# Reading a minibinder interface on bacterial glutaredoxin

Target, a bacterial glutaredoxin: MSARVLMYCTGSCPYCHAADRLLALKGVTDIERVRVDLEPARRAEMRQKSGRSSVPQIWIGDRHIGGSDDLHDLEDSGQLDPLLAKAP

Starting design, an 81-residue minibinder: SREERLLEKLEIYEELFRWLMDENPKNMKIAERVHRMMGYSGGEDLTPEEQVAFFEKLFEDPEVQASPRFREKKEEAKKRL

The predicted pose of the binder on its target:
């Protein structure tokens, strides 16, 4: 089991799918998904926690990563695996 | 109710969408283009109706429809509607 992952997302967002796929390739199985399209009040929660209004927004542990591009940047620089390997 | 049927339709379309995104990397670029053509910037809250409209526009895109595998999957999904 790797670190906990939290993702705010919608069902129609291609970037949410891209983030989901990268995390799956890394073997992350315990993703808490918050569907802001099904629970609109949770979008305000996302904005408060992240300072951003767009999906996806991703946390690994307590660290706010950002969106799909930010997640992929971490992978491209070799930083994603160490973050995911932190104790939950 | 009408809302319940709409949400059931969304579940079916979301399943088809995920299959489409997995089927070929080009399909993500097509989805981004359709999203932009409909005026969505990615930070907007789409209502369930707007999401259905997006999915229907995407699923009818000529490049998407060119795939026989997609057409078969779409027909399977339509039977569930």
């Amino acid at each position: 089991m790797s670190a906990r992952v939290l993702m705010y997302c919608t069902g129609s967002c291609p970037y949410c799918h891209a983030a989901d796929r990268l995390l799956a390739l890394k073997g992350v199985t315990d993703i808490e998904r918050v569907r802001v399209d099904l629970e609109p009040a949770r979008r305000a929660e996302m904005r408060q926690k992240s300072g951003r209004s767009s999906v996806p927004q991703i946390w690994i542990g307590d660290r706010h990563i950002g969106g799909s591009d930010d997640l992929h940047d971490l992978e491209d620089s070799g930083q994603l695996d160490p973050l995911l390997a932190k104790a939950p | 109710s009408r809302e319940e049927r709409l949400l059931e339709k969304l579940e079916i379309y979301e399943e088809l969408f995920r299959w489409l995104m997995d089927e070929n990397p080009k399909n993500m670029k097509i989805a981004e283009r359709v999203h932009r053509m409909m005026g969505y910037s990615g930070g907007e809250d789409l209502t369930p109706e707007e999401q259905v409209a997006f999915f229907e526009k995407l699923f009818e895109d000529p490049e998407v429809q060119a795939s026989p595998r997609f057409r078969e999957k779409k027909e399977e999904a339509k039977k569930r509607l």

Glutaredoxins are small redox proteins that catalyze thiol–disulfide exchange. The site on this target centers on the loop from T10 to C13 and the following helix, which presents P14, Y15, H17, A18 and R21. Around these lie strand residue R35, helix residue R43, and loop residues V36, D37, L38, S54 and V55.

All structures here are computed, and every verdict on binding is a prediction from a modeled interface, not a measurement. Each mutant is built from the running best, initially the starting design, and compared with it.

## 1. R36E

R36E lowers predicted affinity and is dropped. Binder R36, in helix 2, has no steady contact with the target, yet reversing its charge leaves the model unable to place the binder reliably. Longer-range electrostatics may matter, but the contacts do not explain the loss.

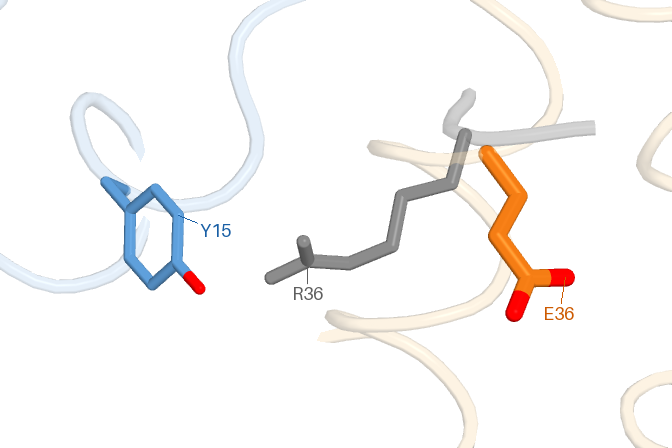
R36E near target Y15, with the old side chain gray, the new one orange and the target blue. Throughout, dashed lines are the polar contacts of just the one model drawn; only those that persist from model to model count as bonds in the text.

## 2. R18F

R18F is less likely to bind, by the model, than the running best. Binder R18, in helix 1, only grazes target H17. Phenylalanine replaces a flexible, charged side chain with a rigid hydrophobic ring. No trustworthy complex emerges, so the cause remains open.

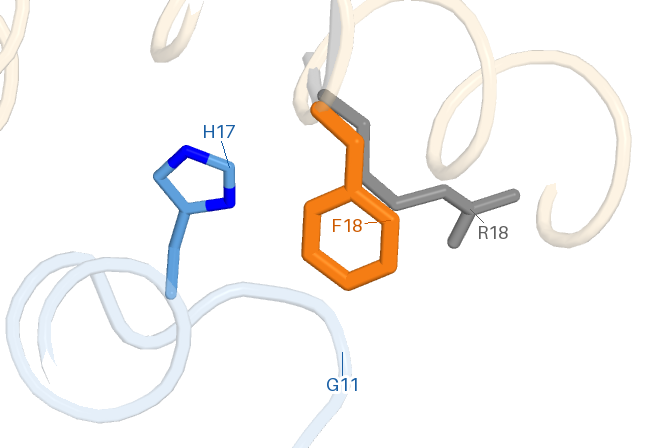
R18F with target G11 and H17.

## 3. E32L

E32L leaves predicted affinity about unchanged. Binder E32, in helix 2, rests against target Y15, while leucine reaches both Y15 and P14. A nonpolar side chain is a reasonable partner for these rings, but the extra contact brings no clear benefit, and E32 stays.

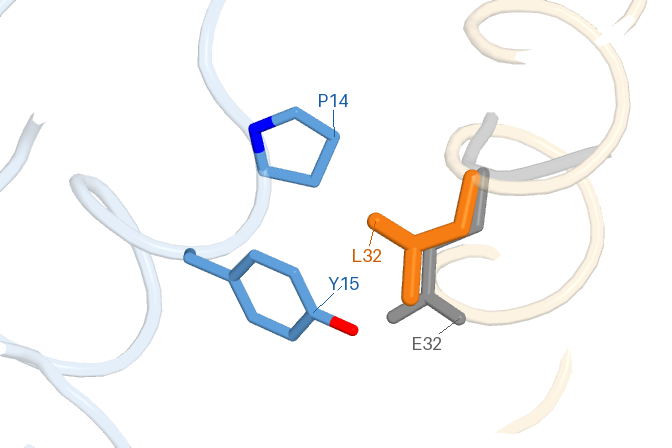
E32L with target P14 and Y15.

## 4. M28Y/G43L/F54H

M28Y/G43L/F54H scores below the running best. Beforehand, binder M28 in helix 2 lies against target P14, Y15 and A18. Binder loop residue G43 skims target R43, S53 and S54, and binder F54 in helix 3 meets target S12.

The mutant's placement is uncertain. Tyrosine may fit less easily than pliable methionine, or leucine may crowd the loop, but the three edits cannot be separated.

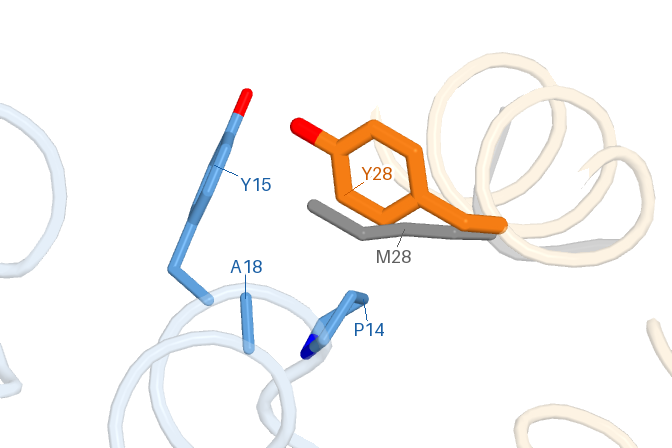
M28Y, laid onto the earlier design's pose, with target P14, Y15 and A18.

## 5. E14H/M21Y/D22L

With E14H/M21Y/D22L, predicted affinity falls. All three positions belong to binder helix 1. E14 forms a salt bridge with target R35, M21 leans on target H17, and D22 both hydrogen-bonds to that histidine and pairs with target R21.

The mutant has no dependable docking. Removing two acidic partners of target arginines is a plausible cause, though the tyrosine could contribute.

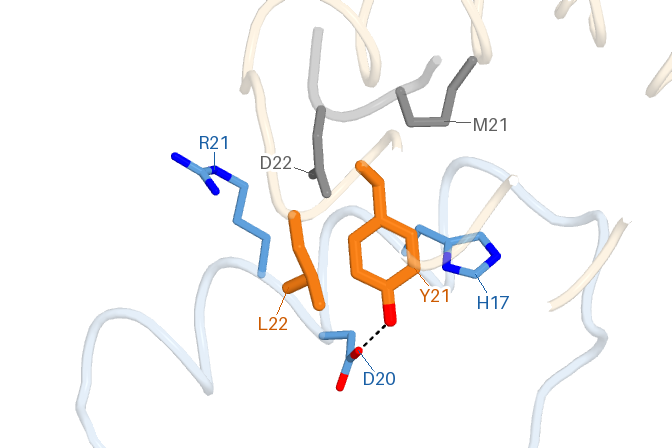
M21Y and D22L with target H17, D20 and R21.

## 6. G42E

G42E is expected to be a weaker binder. Binder G42 sits in a loop, just brushing target S54, and with glutamate there the model settles on no clear arrangement. A negative charge may be unwelcome at this spot.

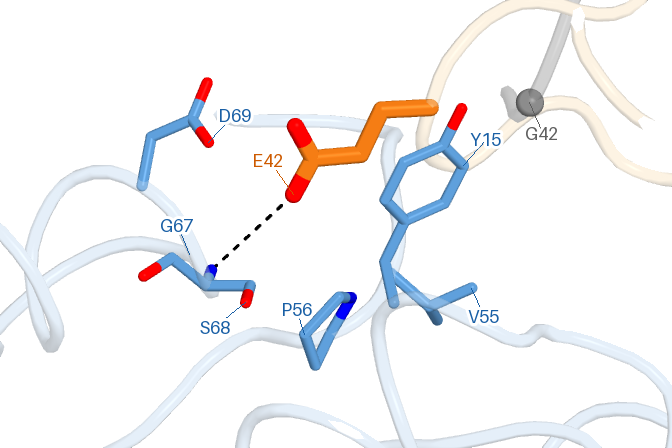
G42E with target Y15, V55, P56, G67, S68 and D69.

## 7. E14K

Predicted affinity is lower for E14K, so the starting design remains the running best. Binder E14 touches target G11 and pairs with target R35, although it also lies near the like-charged target D37. Lysine might seem suited to that aspartate, but the mutant cannot be positioned reliably. The arginine pairing probably matters more.

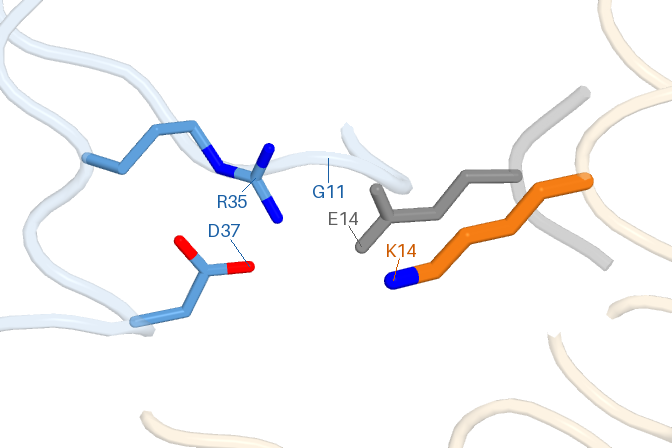
E14K with target G11, R35 and D37.

## 8. D45A

D45A scores far above the starting design and becomes the running best. Binder D45, in a loop, packs against target R43 and forms a salt bridge with it. Alanine keeps the packing and trades the bridge for a backbone hydrogen bond.

Elsewhere, binder G43 gains a backbone-to-backbone hydrogen bond with target V55, binder P48 settles against target D37, and binder Q51 hydrogen-bonds to the backbone of target G11. The small side chain probably lets this region seat more closely. Charged groups are costly to remove from water, so a salt bridge is not always a net gain.

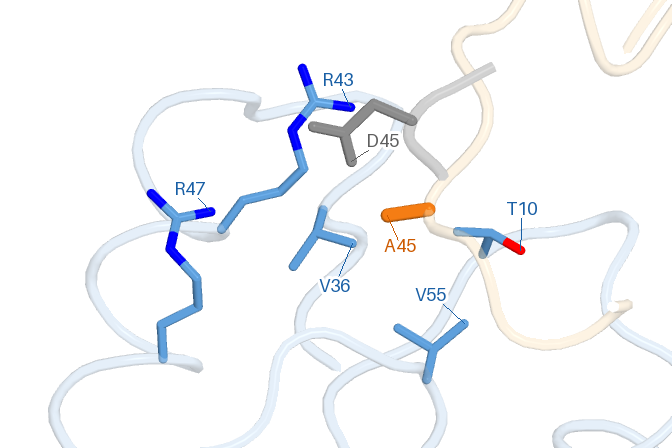
D45A with target T10, V36, R43, R47 and V55.

## 9. F17L

Predicted affinity falls steeply with F17L. Binder F17, in helix 1, spreads its ring across target S12, C13 and P14, and the leucine mutant yields no convincing complex. Leucine is also hydrophobic, which suggests that the size and flat shape of the ring matter.

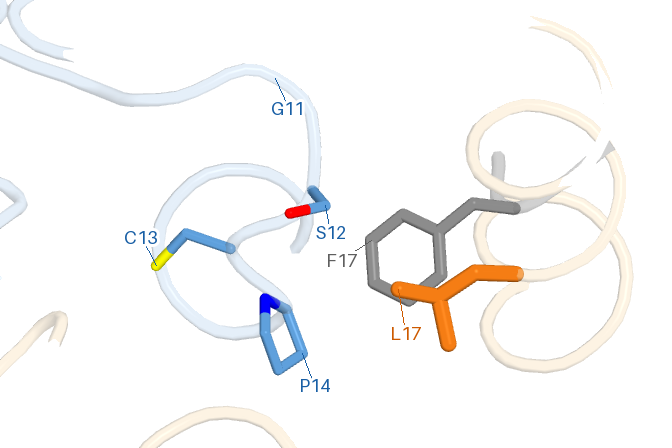
F17L with target G11, S12, C13 and P14.

## 10. E8R/G42P/F55L

E8R/G42P/F55L has higher predicted affinity, and all three edits are carried forward. Binder position 8, in helix 1, makes no lasting target contact before or after. Binder G42 only skims target C13, P14 and Y15, whereas proline packs against Y15. In helix 3, binder L55 keeps the contact F55 makes with target S12.

Binder A45 also gains packing with target V55. In exchange, binder H35 leaves target P14, and binder Q51 loses its bond to target G11 and its packing against target D37. Proline may stiffen the loop while covering the tyrosine, but no edit can be credited alone.

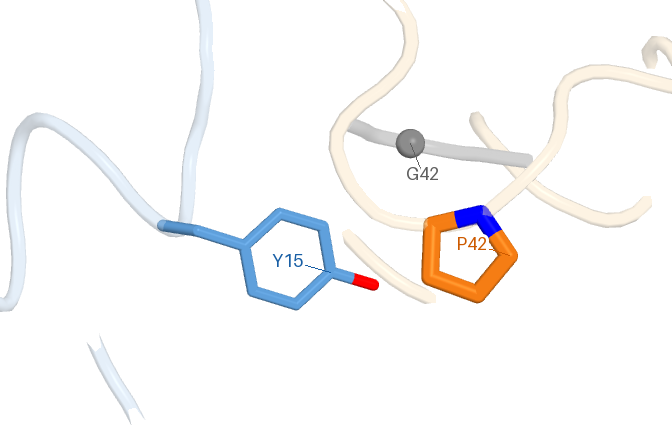
G42P with target Y15.

## 11. M28A/Q51K/F54V

M28A/Q51K/F54V is far less likely to bind, by the model. In the running best, binder M28 covers target P14 and A18, and binder F54 lightly touches target S12 and P14. Binder Q51, in helix 3, hydrogen-bonds to target S12, its backbone, and target D37.

The mutant's binding mode is unresolved. Lost methionine packing and disrupted glutamine bonds are both plausible causes.

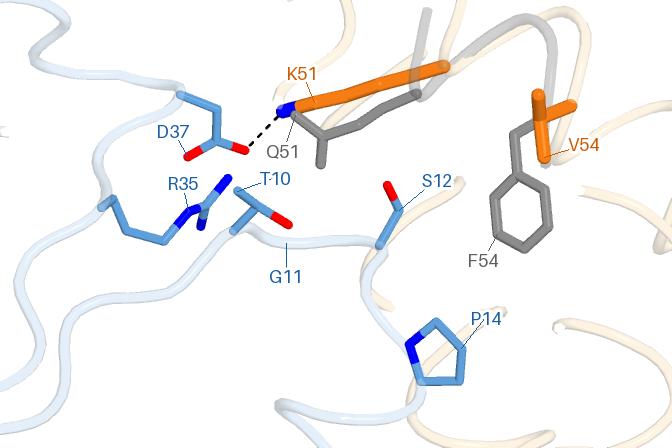
Q51K and F54V with target T10, G11, S12, P14, R35 and D37.

## 12. L10I/R18M/Q51I

L10I/R18M/Q51I scores far below the running best. In helix 1, binder position 10 loses its faint contact with target R35 and D37, while M18 gains packing against target H17. Binder E32 and F54 also gain contact with target P14.

Binder I51 rests on target D37, but its side chain cannot make glutamine's hydrogen bonds. Their loss probably outweighs the added packing, although Q51I is not tested alone.

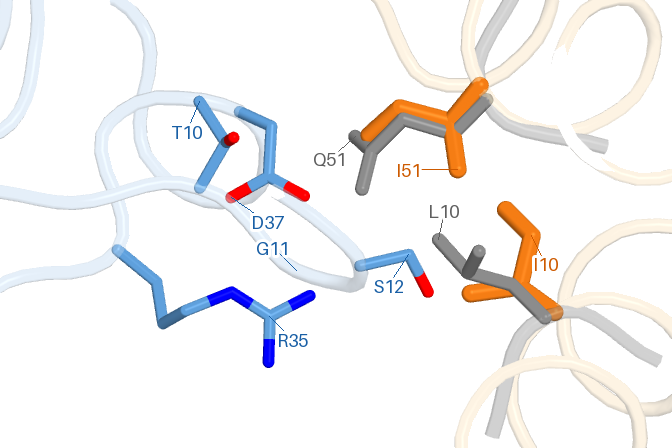
Q51I and L10I with target T10, G11, S12, R35 and D37.

## 13. F17H

F17H lowers predicted affinity. The binder's new histidine still meets target S12 and adds a hydrogen bond to its backbone, but gives up phenylalanine's packing against target C13 and P14. As with leucine, a smaller side chain seems unable to replace the broad nonpolar ring.

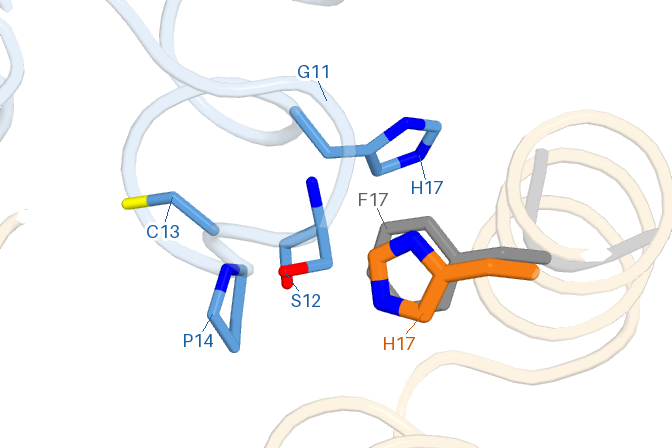
Binder F17H with target G11, S12, C13, P14 and H17.

## 14. E14K

Made on the current running best, E14K is again expected to be a weaker binder. This time the contacts can be read. Binder K14 still touches target G11, but the salt bridge with target R35 gives way to two positive charges close together. This supports the inference that position 14 needs to complement the arginine.

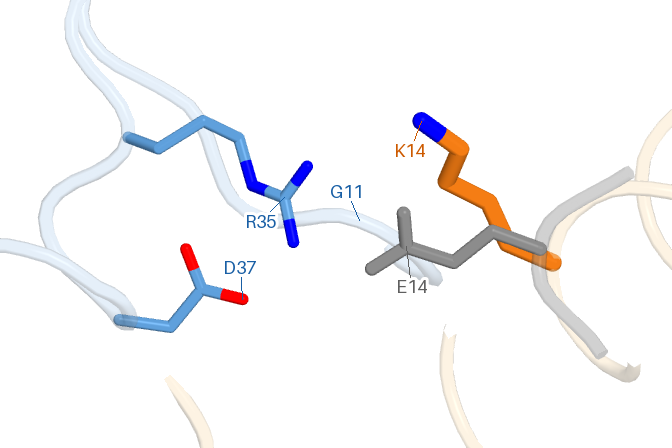
E14K beside target G11, R35 and D37.

## 15. P48Y

For P48Y, predicted affinity is lower. Binder P48, in helix 3, sits against target D37, which tyrosine hardly touches. Binder Q51 regains its bond to the backbone of target G11 and its packing with target D37, without making up the difference. The compact proline apparently fits better.

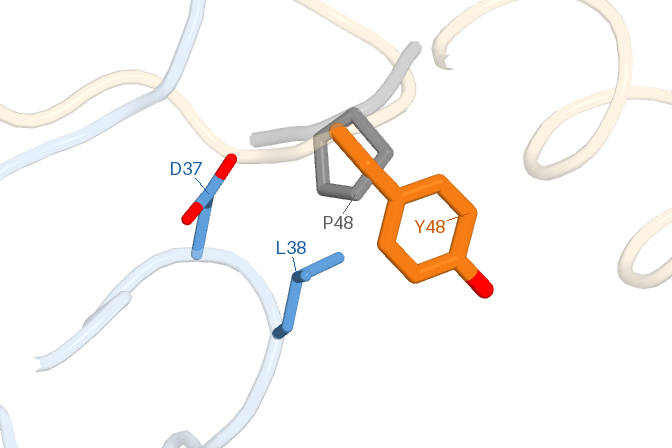
P48Y with target D37 and L38.

## 16. P42F

P42F scores about level with the running best, so proline stays. Binder F42 contacts target P14 as well as Y15, but binder E32 loses its packing against that tyrosine. The gain and loss may cancel, and the position evidently has room for a large side chain.

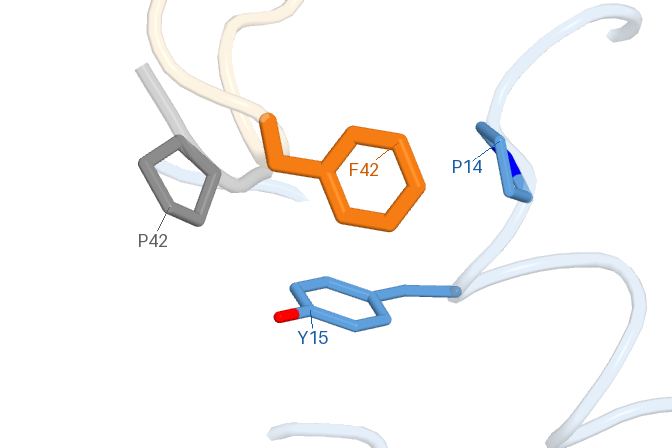
P42F with target P14 and Y15.

## 17. F54L

Predicted affinity rises with F54L, and the edit is kept. Binder F54 only grazes target S12 and P14, and leucine has no steady target contact. Binder H35, however, returns to target P14. The benefit is probably indirect, perhaps through a small adjustment in how the binder's helices pack.

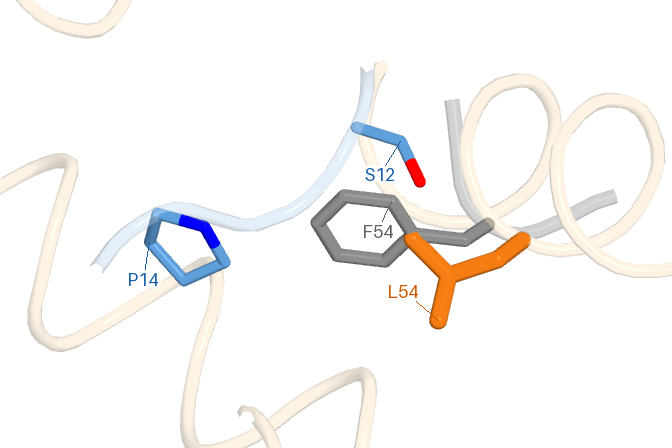
F54L with target S12 and P14.

## The best design and what the target wants

The overall best carries E8R/G42P/D45A/F54L/F55L. Its predicted affinity is far higher than that of the start, and its interface is modeled with confidence.

Final sequence: SREERLLRKLEIYEELFRWLMDENPKNMKIAERVHRMMGYSPGEALTPEEQVALLEKLFEDPEVQASPRFREKKEEAKKRL

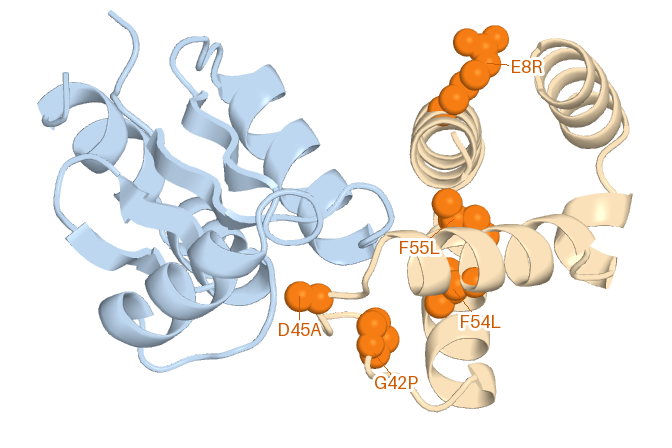
The final complex, with the target pale blue, the binder pale orange and side chains that differ from the start as orange spheres.

At the center of the site, the predictions favor a broad nonpolar ring, binder F17, across target S12, C13 and P14. They also favor an acid at binder position 14, facing target R35, and a compact proline at binder position 48, against target D37.

Evidence from combined edits is less direct. It supports keeping binder Q51 as a hydrogen-bond partner for target S12 and D37, binder D22 as an acid beside target H17 and R21, and the flexible binder M21 and M28 along the target helix.

In the binder loop, the predictions strongly favor alanine over aspartate at position 45, accompanied by a backbone bond from G43 to target V55. Binder position 42 accepts proline or phenylalanine against target Y15. Leucine suits binder position 54 and is compatible with position 55.

The predictions argue against reversing the binder's charge at 14 or 36, shrinking F17, placing glutamate at 42, or introducing phenylalanine at 18 or tyrosine at 48. Extra hydrophobic contact does not reliably raise predicted affinity, especially when it comes at the cost of hydrogen bonds.